User: The target is a Staphylococcus PTS EIIA type-2 domain-containing protein: MSHLFSKESVFVSNATSKEEVFAEVSEALIKSGVVKENFLEHVLEREKNYPTAISLANISKAYPNVAIPHTEPEFVNNTKIVPVKLTNSLVFQNMSSPHKDITVDFLFVILNADKASQVHLLSDLVAFFETQDKDALAEFFTLTDTDAIYDYLQANFKF

The starting nanobody, numbered sequentially, is: EVQLVESGGGLVQPGGSLRLSCAASGRIDSDYIMAWFRQAPGQEREFVAGILLLLNVTLYADSVRGRFTNSRDNSKNTLYLQMNSLRAEDTAVYYCAAIGTGYFYISKLPSDYDYWGQGTLVTVSS

The two are predicted to dock like this:
């Protein structure tokens, strides 16, 4: 069973900018003790300097673009992956072409609390994208119910 | 424990080509970032090119874009830097570097890299 997901750390956001959704999610994660009080400023600064948006079209053209925001382990208390469904497509910058805009519909905020551990969060996430039934995962990206998002990931993320 | 060994440096004329290799010993997970840095005499190390292995996402410094190409051979655990159209200003010691798991973007800052090779000298002489 994966311990990377928790019901209280799944979000659906109607934010209209990436700064707004980062603030919204960070406030909730700080309140629940999953991240430290200074998490927001560090995740914002890192995303600005090192954009995390990627296309999943190589896996399936039906998948939206996603971003994988993160920051250093010293700002994180618990290792988790935090799914965030965006009801408005938001502009991010492309990881491989940082001068180019890319719109995303979903975030996976990566929280790694221990740099010394051999936790392979990104490779596990990519393997999950590559191995799921493509119609089922495309439908997953459209979910707007946090319990449904959690239930799919808990049942199908087997890493 | 990851160890990195560069090879392929040498003397080349302007306009020439050279291919550097970075052989990694030990386990390199797909989450690793690997990069090339270079250091000319009296200068700080500067980013040249990098790759996020998992997604095969590459990034190049503006000064080398279009001339240098990163690639890798997964079966040999080796990163390559193909350098074409070399110029005198490309003269430097070239270093291979890596960040372990937990990073998801290609950093241009030497201080973010955990593992470093010993370097290989590239001299472009007119």
């Amino acid at each position: 069973m994966s311990h990377l997901f928790s019901k209280e750390s799944v979000f659906v956001s109607n934010a209209t900018s990436k700064e707004e959704v980062f603030a919204e999610v960070s406030e909730a994660l700080i309140k629940s003790g999953v991240v430290k009080e200074n998490f927001l400023e560090h995740v914002l600064e890192r995303e600005k300097n090192y954009p995390t948006a990627i296309s999943l079209a190589n896996i399936s053209k039906a998948y939206p673009n996603v971003a994988i925001p993160h920051t250093e382990p010293e700002f994180v208390n618990n290792t988790k992956i935090v799914p965030v469904k965006l009801t408005n497509s938001l502009v991010f910058q492309n990881m491989s072409s940082p001068h180019k805009d890319i719109t995303v519909d979903f975030l996976f905020v990566i929280l790694n609390a221990d740099k010394a551990s051999q936790v392979h969060l990104l490779s596990d996430l990519v393997a999950f994208f590559e191995t799921q039934d493509k119609d089922a995962l495309a439908e997953f990206f459209t979910l707007t119910d946090t319990d449904a998002i959690y239930d799919y990931l808990q049942a199908n993320f087997k890493f | 424990e990851v160890q990195l060994v560069e090879s392929g440096g040498g003397l080349v004329q302007p306009g020439g080509s050279l291919r550097l290799s970075c052989a990694a010993s030990g386990r390199i997970d797909s989450d690793y970032i690997m990069a090339w840095f270079r250091q000319a005499p009296g200068q700080e190390r500067e980013f040249v090119a990098g790759i996020l292995l998992l997604l095969n996402v590459t990034l190049y410094a503006d000064s080398v874009r279009g001339r240098f190409t990163n690639s890798r051979d997964n079966s040999k655990n080796t990163l390559y830097l193909q350098m074409n159209s070399l110029r005198a200003e490309d003269t430097a010691v070239y270093y291979c570097a890596a960040i372990g798991t937990g990073y998801f973007y290609i950093s241009k800052l030497p201080s973010d890299y955990d593992y470093w090779g010993q370097g290989t000298l590239v001299t472009v002489s007119s």

All structures and outcomes here are computed predictions, not measurements.

Does the binder mutant L54Y/L59Q enhance binding to the target?

Reply: The starting design has no reliable pose, so the partners of these CDR2 leucines are unknown. The mutant is predicted to reduce binding. It has no reliable pose either, leaving the loss unexplained.

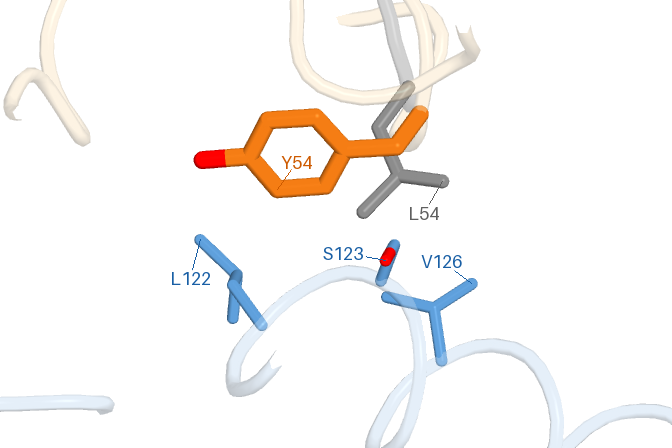
L54Y near target L122, S123 and V126, with the old side chain gray, the new one orange and target residues blue. The close-ups each come from a single predicted structure, whose polar contacts are dashed; the description keeps to bonds found in a majority of the models.

User: Does L54I alone give the target a stronger partner than the parent, still the starting design?

Reply: No, a predicted equivalent. Neither design is placed confidently enough to compare contacts, and the parent stays.

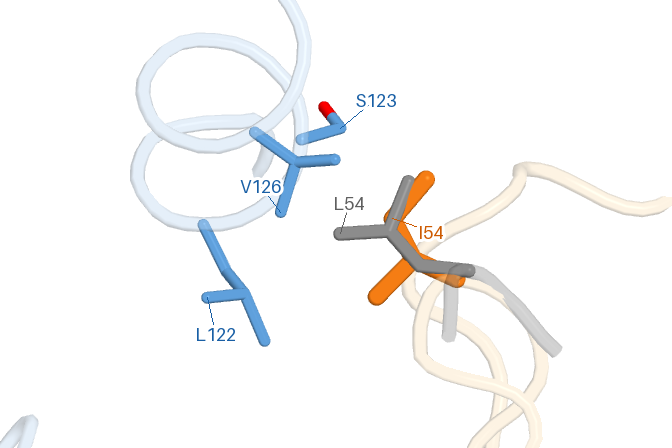
L54I near target L122, S123 and V126.

User: True or false: D31L/F104G, at CDR1 and CDR3 positions whose contacts are unknown, weakens binding.

Reply: True, predicted binding is weaker. The pose remains too uncertain to show why.

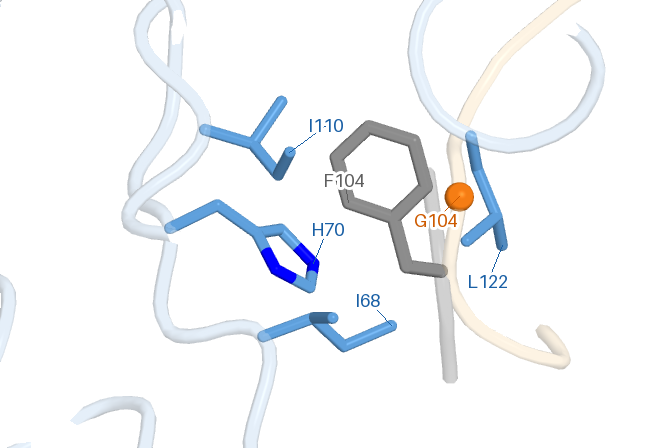
F104G near target I68, H70, I110 and L122.

User: Does Y103F/K108Y, changing two CDR3 residues with no known partners, enhance binding?

Reply: Yes, predicted binding improves greatly, and this becomes the parent. A credible pose emerges, with Y108 against target Y50, while F103 makes no consistent contact. Aromatic packing at 108 may help settle the loop, but neither substitution is tested alone.

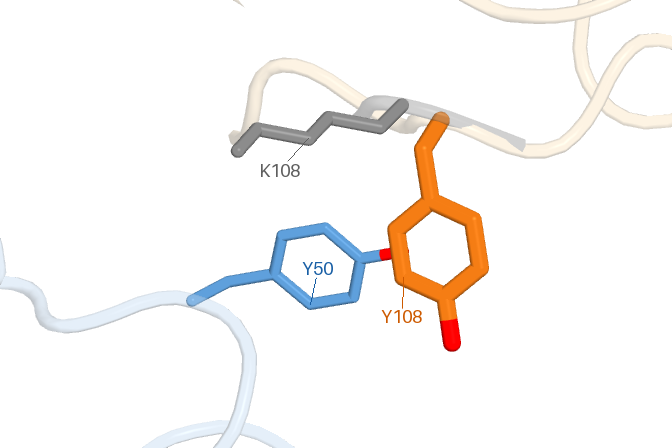
K108Y beside target Y50.

User: In CDR3, Y105 hydrogen-bonds to target R46 and lies against R46, Y50 and H70, while S107 grazes target Y50. Does Y105L/S107D make a stronger partner?

Reply: No, a weaker one by prediction. L105 meets target T52, H70 and M95, and D107 forms a salt bridge with target R46, but binder L55 loses target I54. The new charge pair apparently cannot make up for the lost contacts.

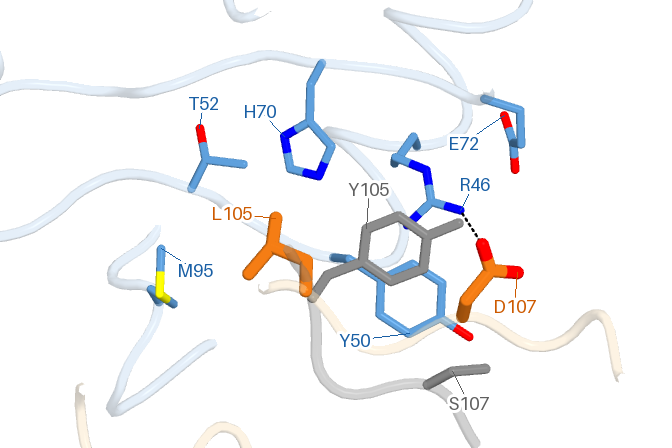
Y105L/S107D among target R46, Y50, T52, H70 and M95.

User: G102 in CDR3 only brushes target N112. True or false: G102Y weakens binding.

Reply: False, modelled binding becomes far stronger, and this is the new parent. Y102 rests against target P73 and K115, probably covering surface that glycine cannot reach. Elsewhere, binder L55 gains target L122, F103 gains target E72, and T101 hydrogen-bonds to the target's V119 backbone. F104 loses target I110, and Y105 loses its hydrogen bond to target R46.

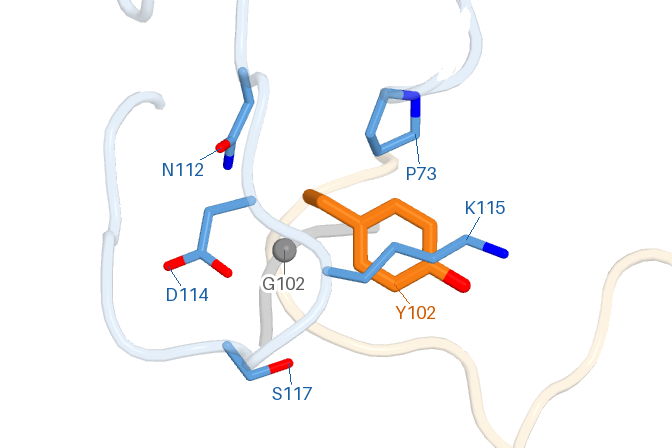
G102Y near target P73, N112 and K115.

User: Binder D31 hydrogen-bonds to target H120 and touches S123. F104 lies against target H70 and L122, its backbone bonding to H70, and Y102 covers target P73 and K115. Does D31L/Y102P/F104G enhance binding?

Reply: No, predicted binding falls sharply, and no dependable pose remains. Removing two rings and a hydrogen-bonding side chain probably strips away too much of the interface.

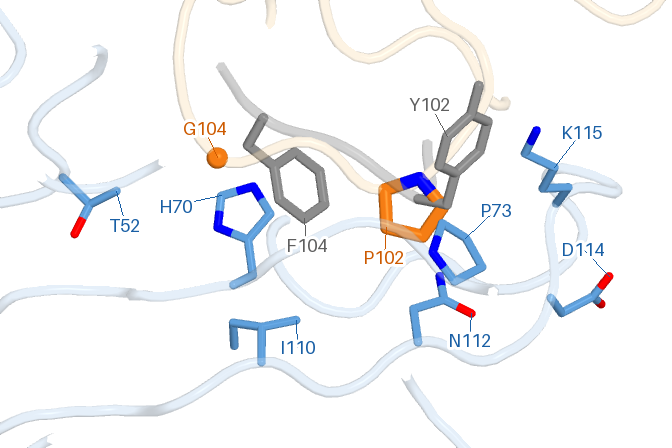
Y102P/F104G laid onto the parent's pose, near target H70, P73 and K115.

User: V57 in CDR2 touches target M95 and S96. T101 in CDR3 contacts target S117 and H120, hydrogen-bonding to S117 and the V119 backbone. Y105 contacts target R46, Y50, T52 and H70, bonding to the H70 backbone. Does V57I/T101A/Y105R make a stronger partner?

Reply: No, a far weaker one is predicted, with no trustworthy pose. Alanine lacks threonine's hydroxyl, and arginine might repel target R46, but no contacts are available to confirm either explanation.

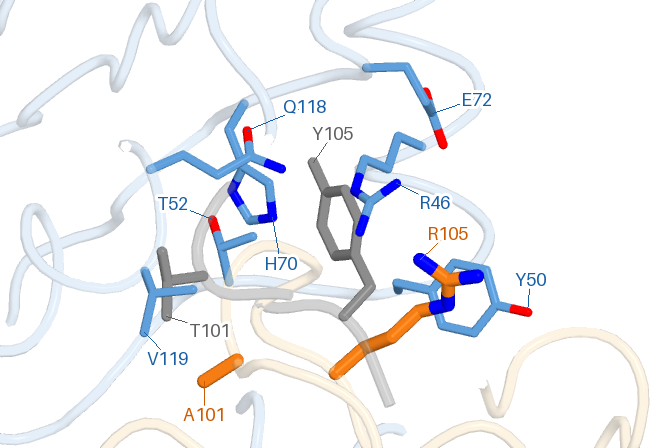
T101A/Y105R near target R46, Y50, H70 and V119.

User: True or false: T101L/Y102P, replacing those same residues facing target S117, H120, P73 and K115, weakens binding.

Reply: True, it is predicted to be much weaker. L101 finds no stable partner, and P102 only skims target P73 and N112. Binder D31 loses target S123, F103 loses target R46, and F104 loses its backbone bond to target H70. Losses this widespread suggest that the loop sits less snugly.

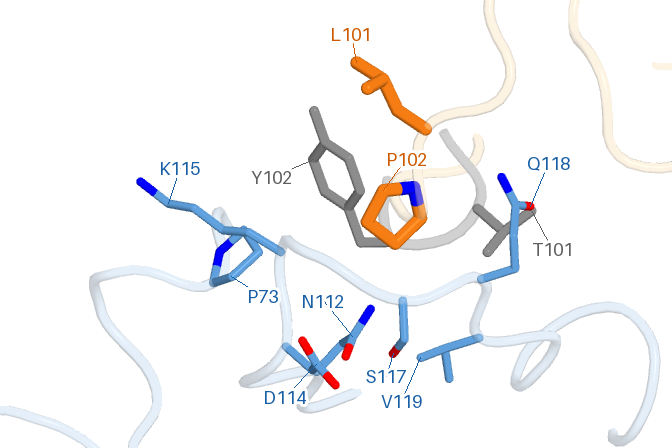
T101L/Y102P near target P73, N112, K115 and S117.

User: Does Y102P/F104G, removing the rings against target P73, K115, H70 and L122, enhance binding?

Reply: No, it greatly reduces predicted binding, and the pose shifts. P102 now meets target H120, while G104 scarcely reaches target H70 and L122. Binder R65 picks up target H99, but L55 loses target L122, and T101 loses target H120 and its bond to V119. The two rings together probably hold CDR3 in place.

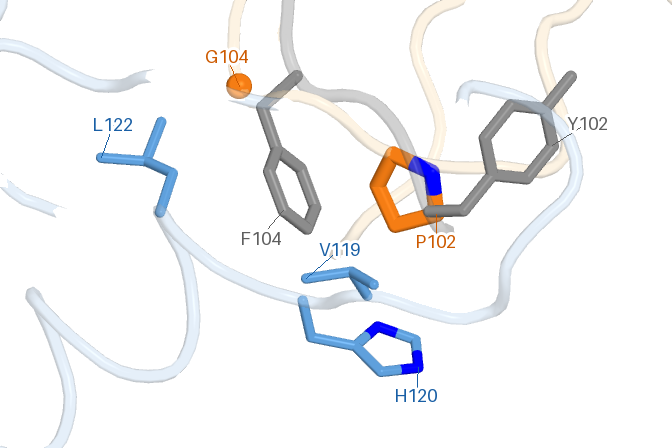
Y102P/F104G with the parent laid onto the new pose, near target V119, H120 and L122.

User: The parent still has T101 bonding to target S117 and V119, and F104 against target H70 and L122. Does T101P/F104Y make a stronger partner?

Reply: Yes, a stronger one in the model, and it becomes the parent. P101 keeps target H120 but gives up threonine's hydrogen bonds. Y104 retains phenylalanine's contacts and adds a hydrogen bond to the target's L122 backbone. The added hydroxyl and a stiffer loop may both help, though their effects cannot be separated.

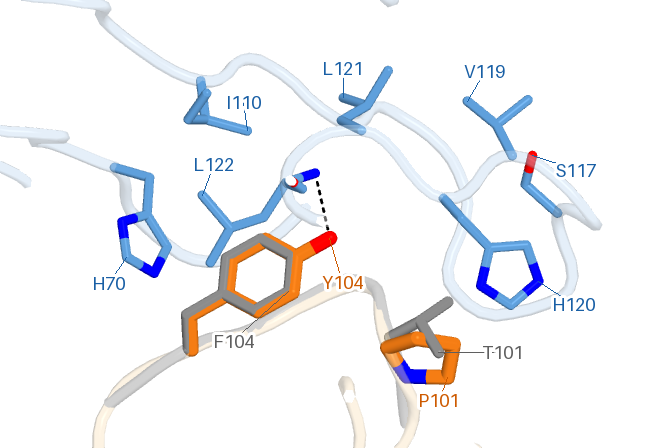
T101P/F104Y near target H70, H120 and L122.

User: I33 in CDR1 has no consistent contact, F103 touches target R46 and E72, and Y105 still spans target R46, Y50, T52 and H70. True or false: I33V/F103L/Y105I weakens binding.

Reply: False, predicted binding strengthens, and all three substitutions carry forward. V33 also lacks a steady partner, L103 touches target T71, and I105 keeps only target R46 and Y50. Smaller side chains might ease crowding, but the contacts do not explain the gain.

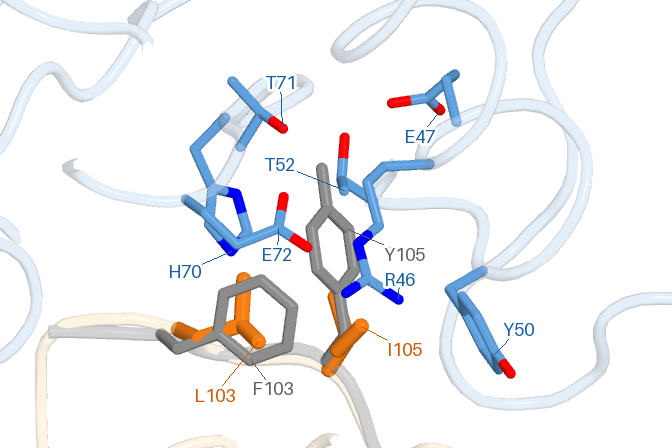
F103L/Y105I near target R46, Y50, H70 and T71.

User: V57 touches target M95 and S96, P101 touches target H120, and Y104 contacts and hydrogen-bonds to target H70 and L122. Does V57I/P101Q/Y104M enhance binding?

Reply: No, it reduces predicted binding. I57 keeps valine's partners, and Q101 keeps target H120 while bonding to the S117 backbone. M104 retains the backbone bond to target H70 and contact with L122, but loses H70 packing and the L122 hydrogen bond. Binder D31 also stops packing against target H120. Losing the tyrosine is a plausible cause, though it is not isolated.

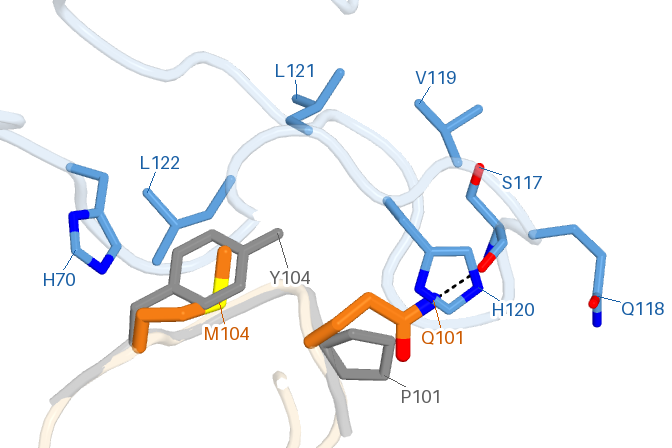
P101Q/Y104M near target H70, S117, H120 and L122.

User: L55 in CDR2 touches target I54, M95 and L122, and I105 touches target R46 and Y50. Does L55I/I105Q make a stronger partner?

Reply: No, a predicted equivalent, so the parent stays. I55 keeps only target M95. Q105 hydrogen-bonds to target R46 and the Y50 backbone, and also reaches T52 and H70. Binder L103 gains target R46 and E72, and Y104 bonds to the target's L121 backbone. These gains may offset the hydrophobic packing lost at 55.

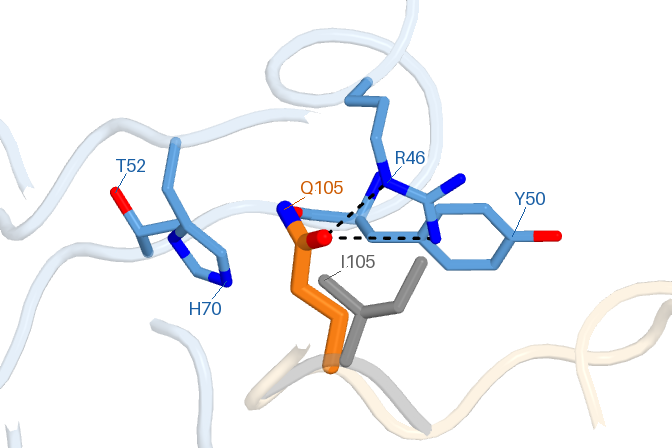
I105Q among target R46, Y50, T52 and H70.

User: L103 touches target T71, while D112 in CDR3 forms a salt bridge with target R46 but sits near the like-charged E72. True or false: L103F/D112N weakens binding.

Reply: True, computed binding weakens. F103 meets target H70, T71 and E72, N112 hydrogen-bonds to target E72, and I105 gains target H70. The lost salt bridge may outweigh these additions and the relieved repulsion, although the larger residue at 103 could also contribute.

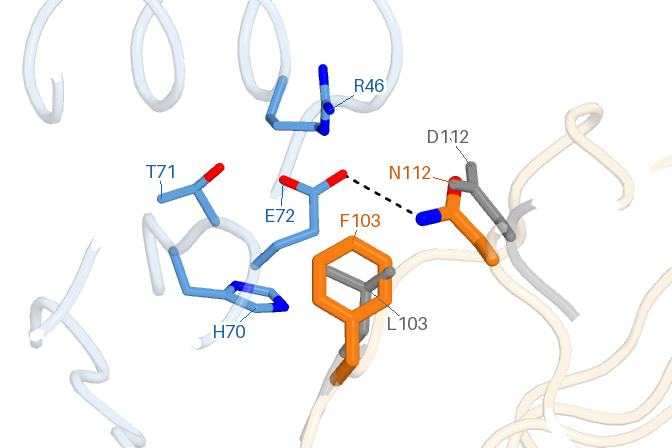
L103F/D112N near target R46, H70, T71 and E72.

User: Which design is best overall?

Reply: The one carrying I33V/T101P/G102Y/Y103L/F104Y/Y105I/K108Y. It has a confidently modelled interface and is predicted to bind far better than the start.

Its sequence is: EVQLVESGGGLVQPGGSLRLSCAASGRIDSDYVMAWFRQAPGQEREFVAGILLLLNVTLYADSVRGRFTNSRDNSKNTLYLQMNSLRAEDTAVYYCAAIGPYLYIISYLPSDYDYWGQGTLVTVSS

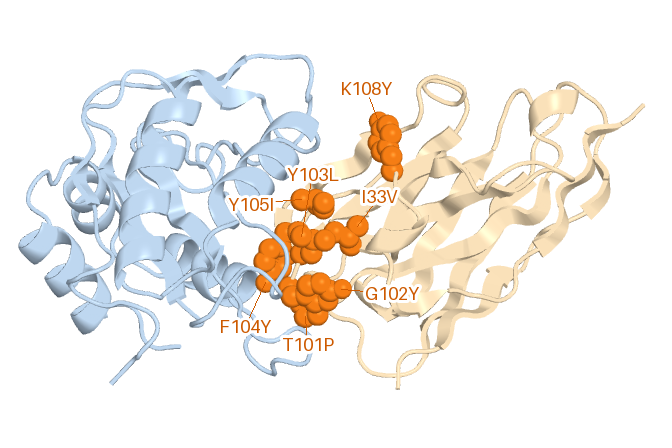
The final complex, with the target pale blue, the binder pale orange and side chains that differ from the start as orange spheres.

User: What does this target want from a binder?

Reply: The predictions favor a CDR3 anchored by tyrosines: Y102 against target P73, N112 and K115, Y104 against target H70 and L122 with hydrogen bonds to both, and Y108 beside target Y50, which it finally engages through its backbone. Only the benefit of Y102 is isolated. Between the rings, compact nonpolar P101, L103 and I105 fit, although glutamine at 105 is tolerated alongside L55I.

In CDR2, hydrophobic L54, L55, V57 and L59 cover a largely nonpolar surface including target I54, M95, P98, L122 and V126. Binder aspartates supply polar partners: D31 for target H120, D112 for target R46 and D114 for target K115.

The predictions disfavor mutants that put proline at binder position 102, remove the ring at 104, place arginine at 105 or neutralize 112, though each appears only with other substitutions. Added contacts alone do not ensure better predicted binding.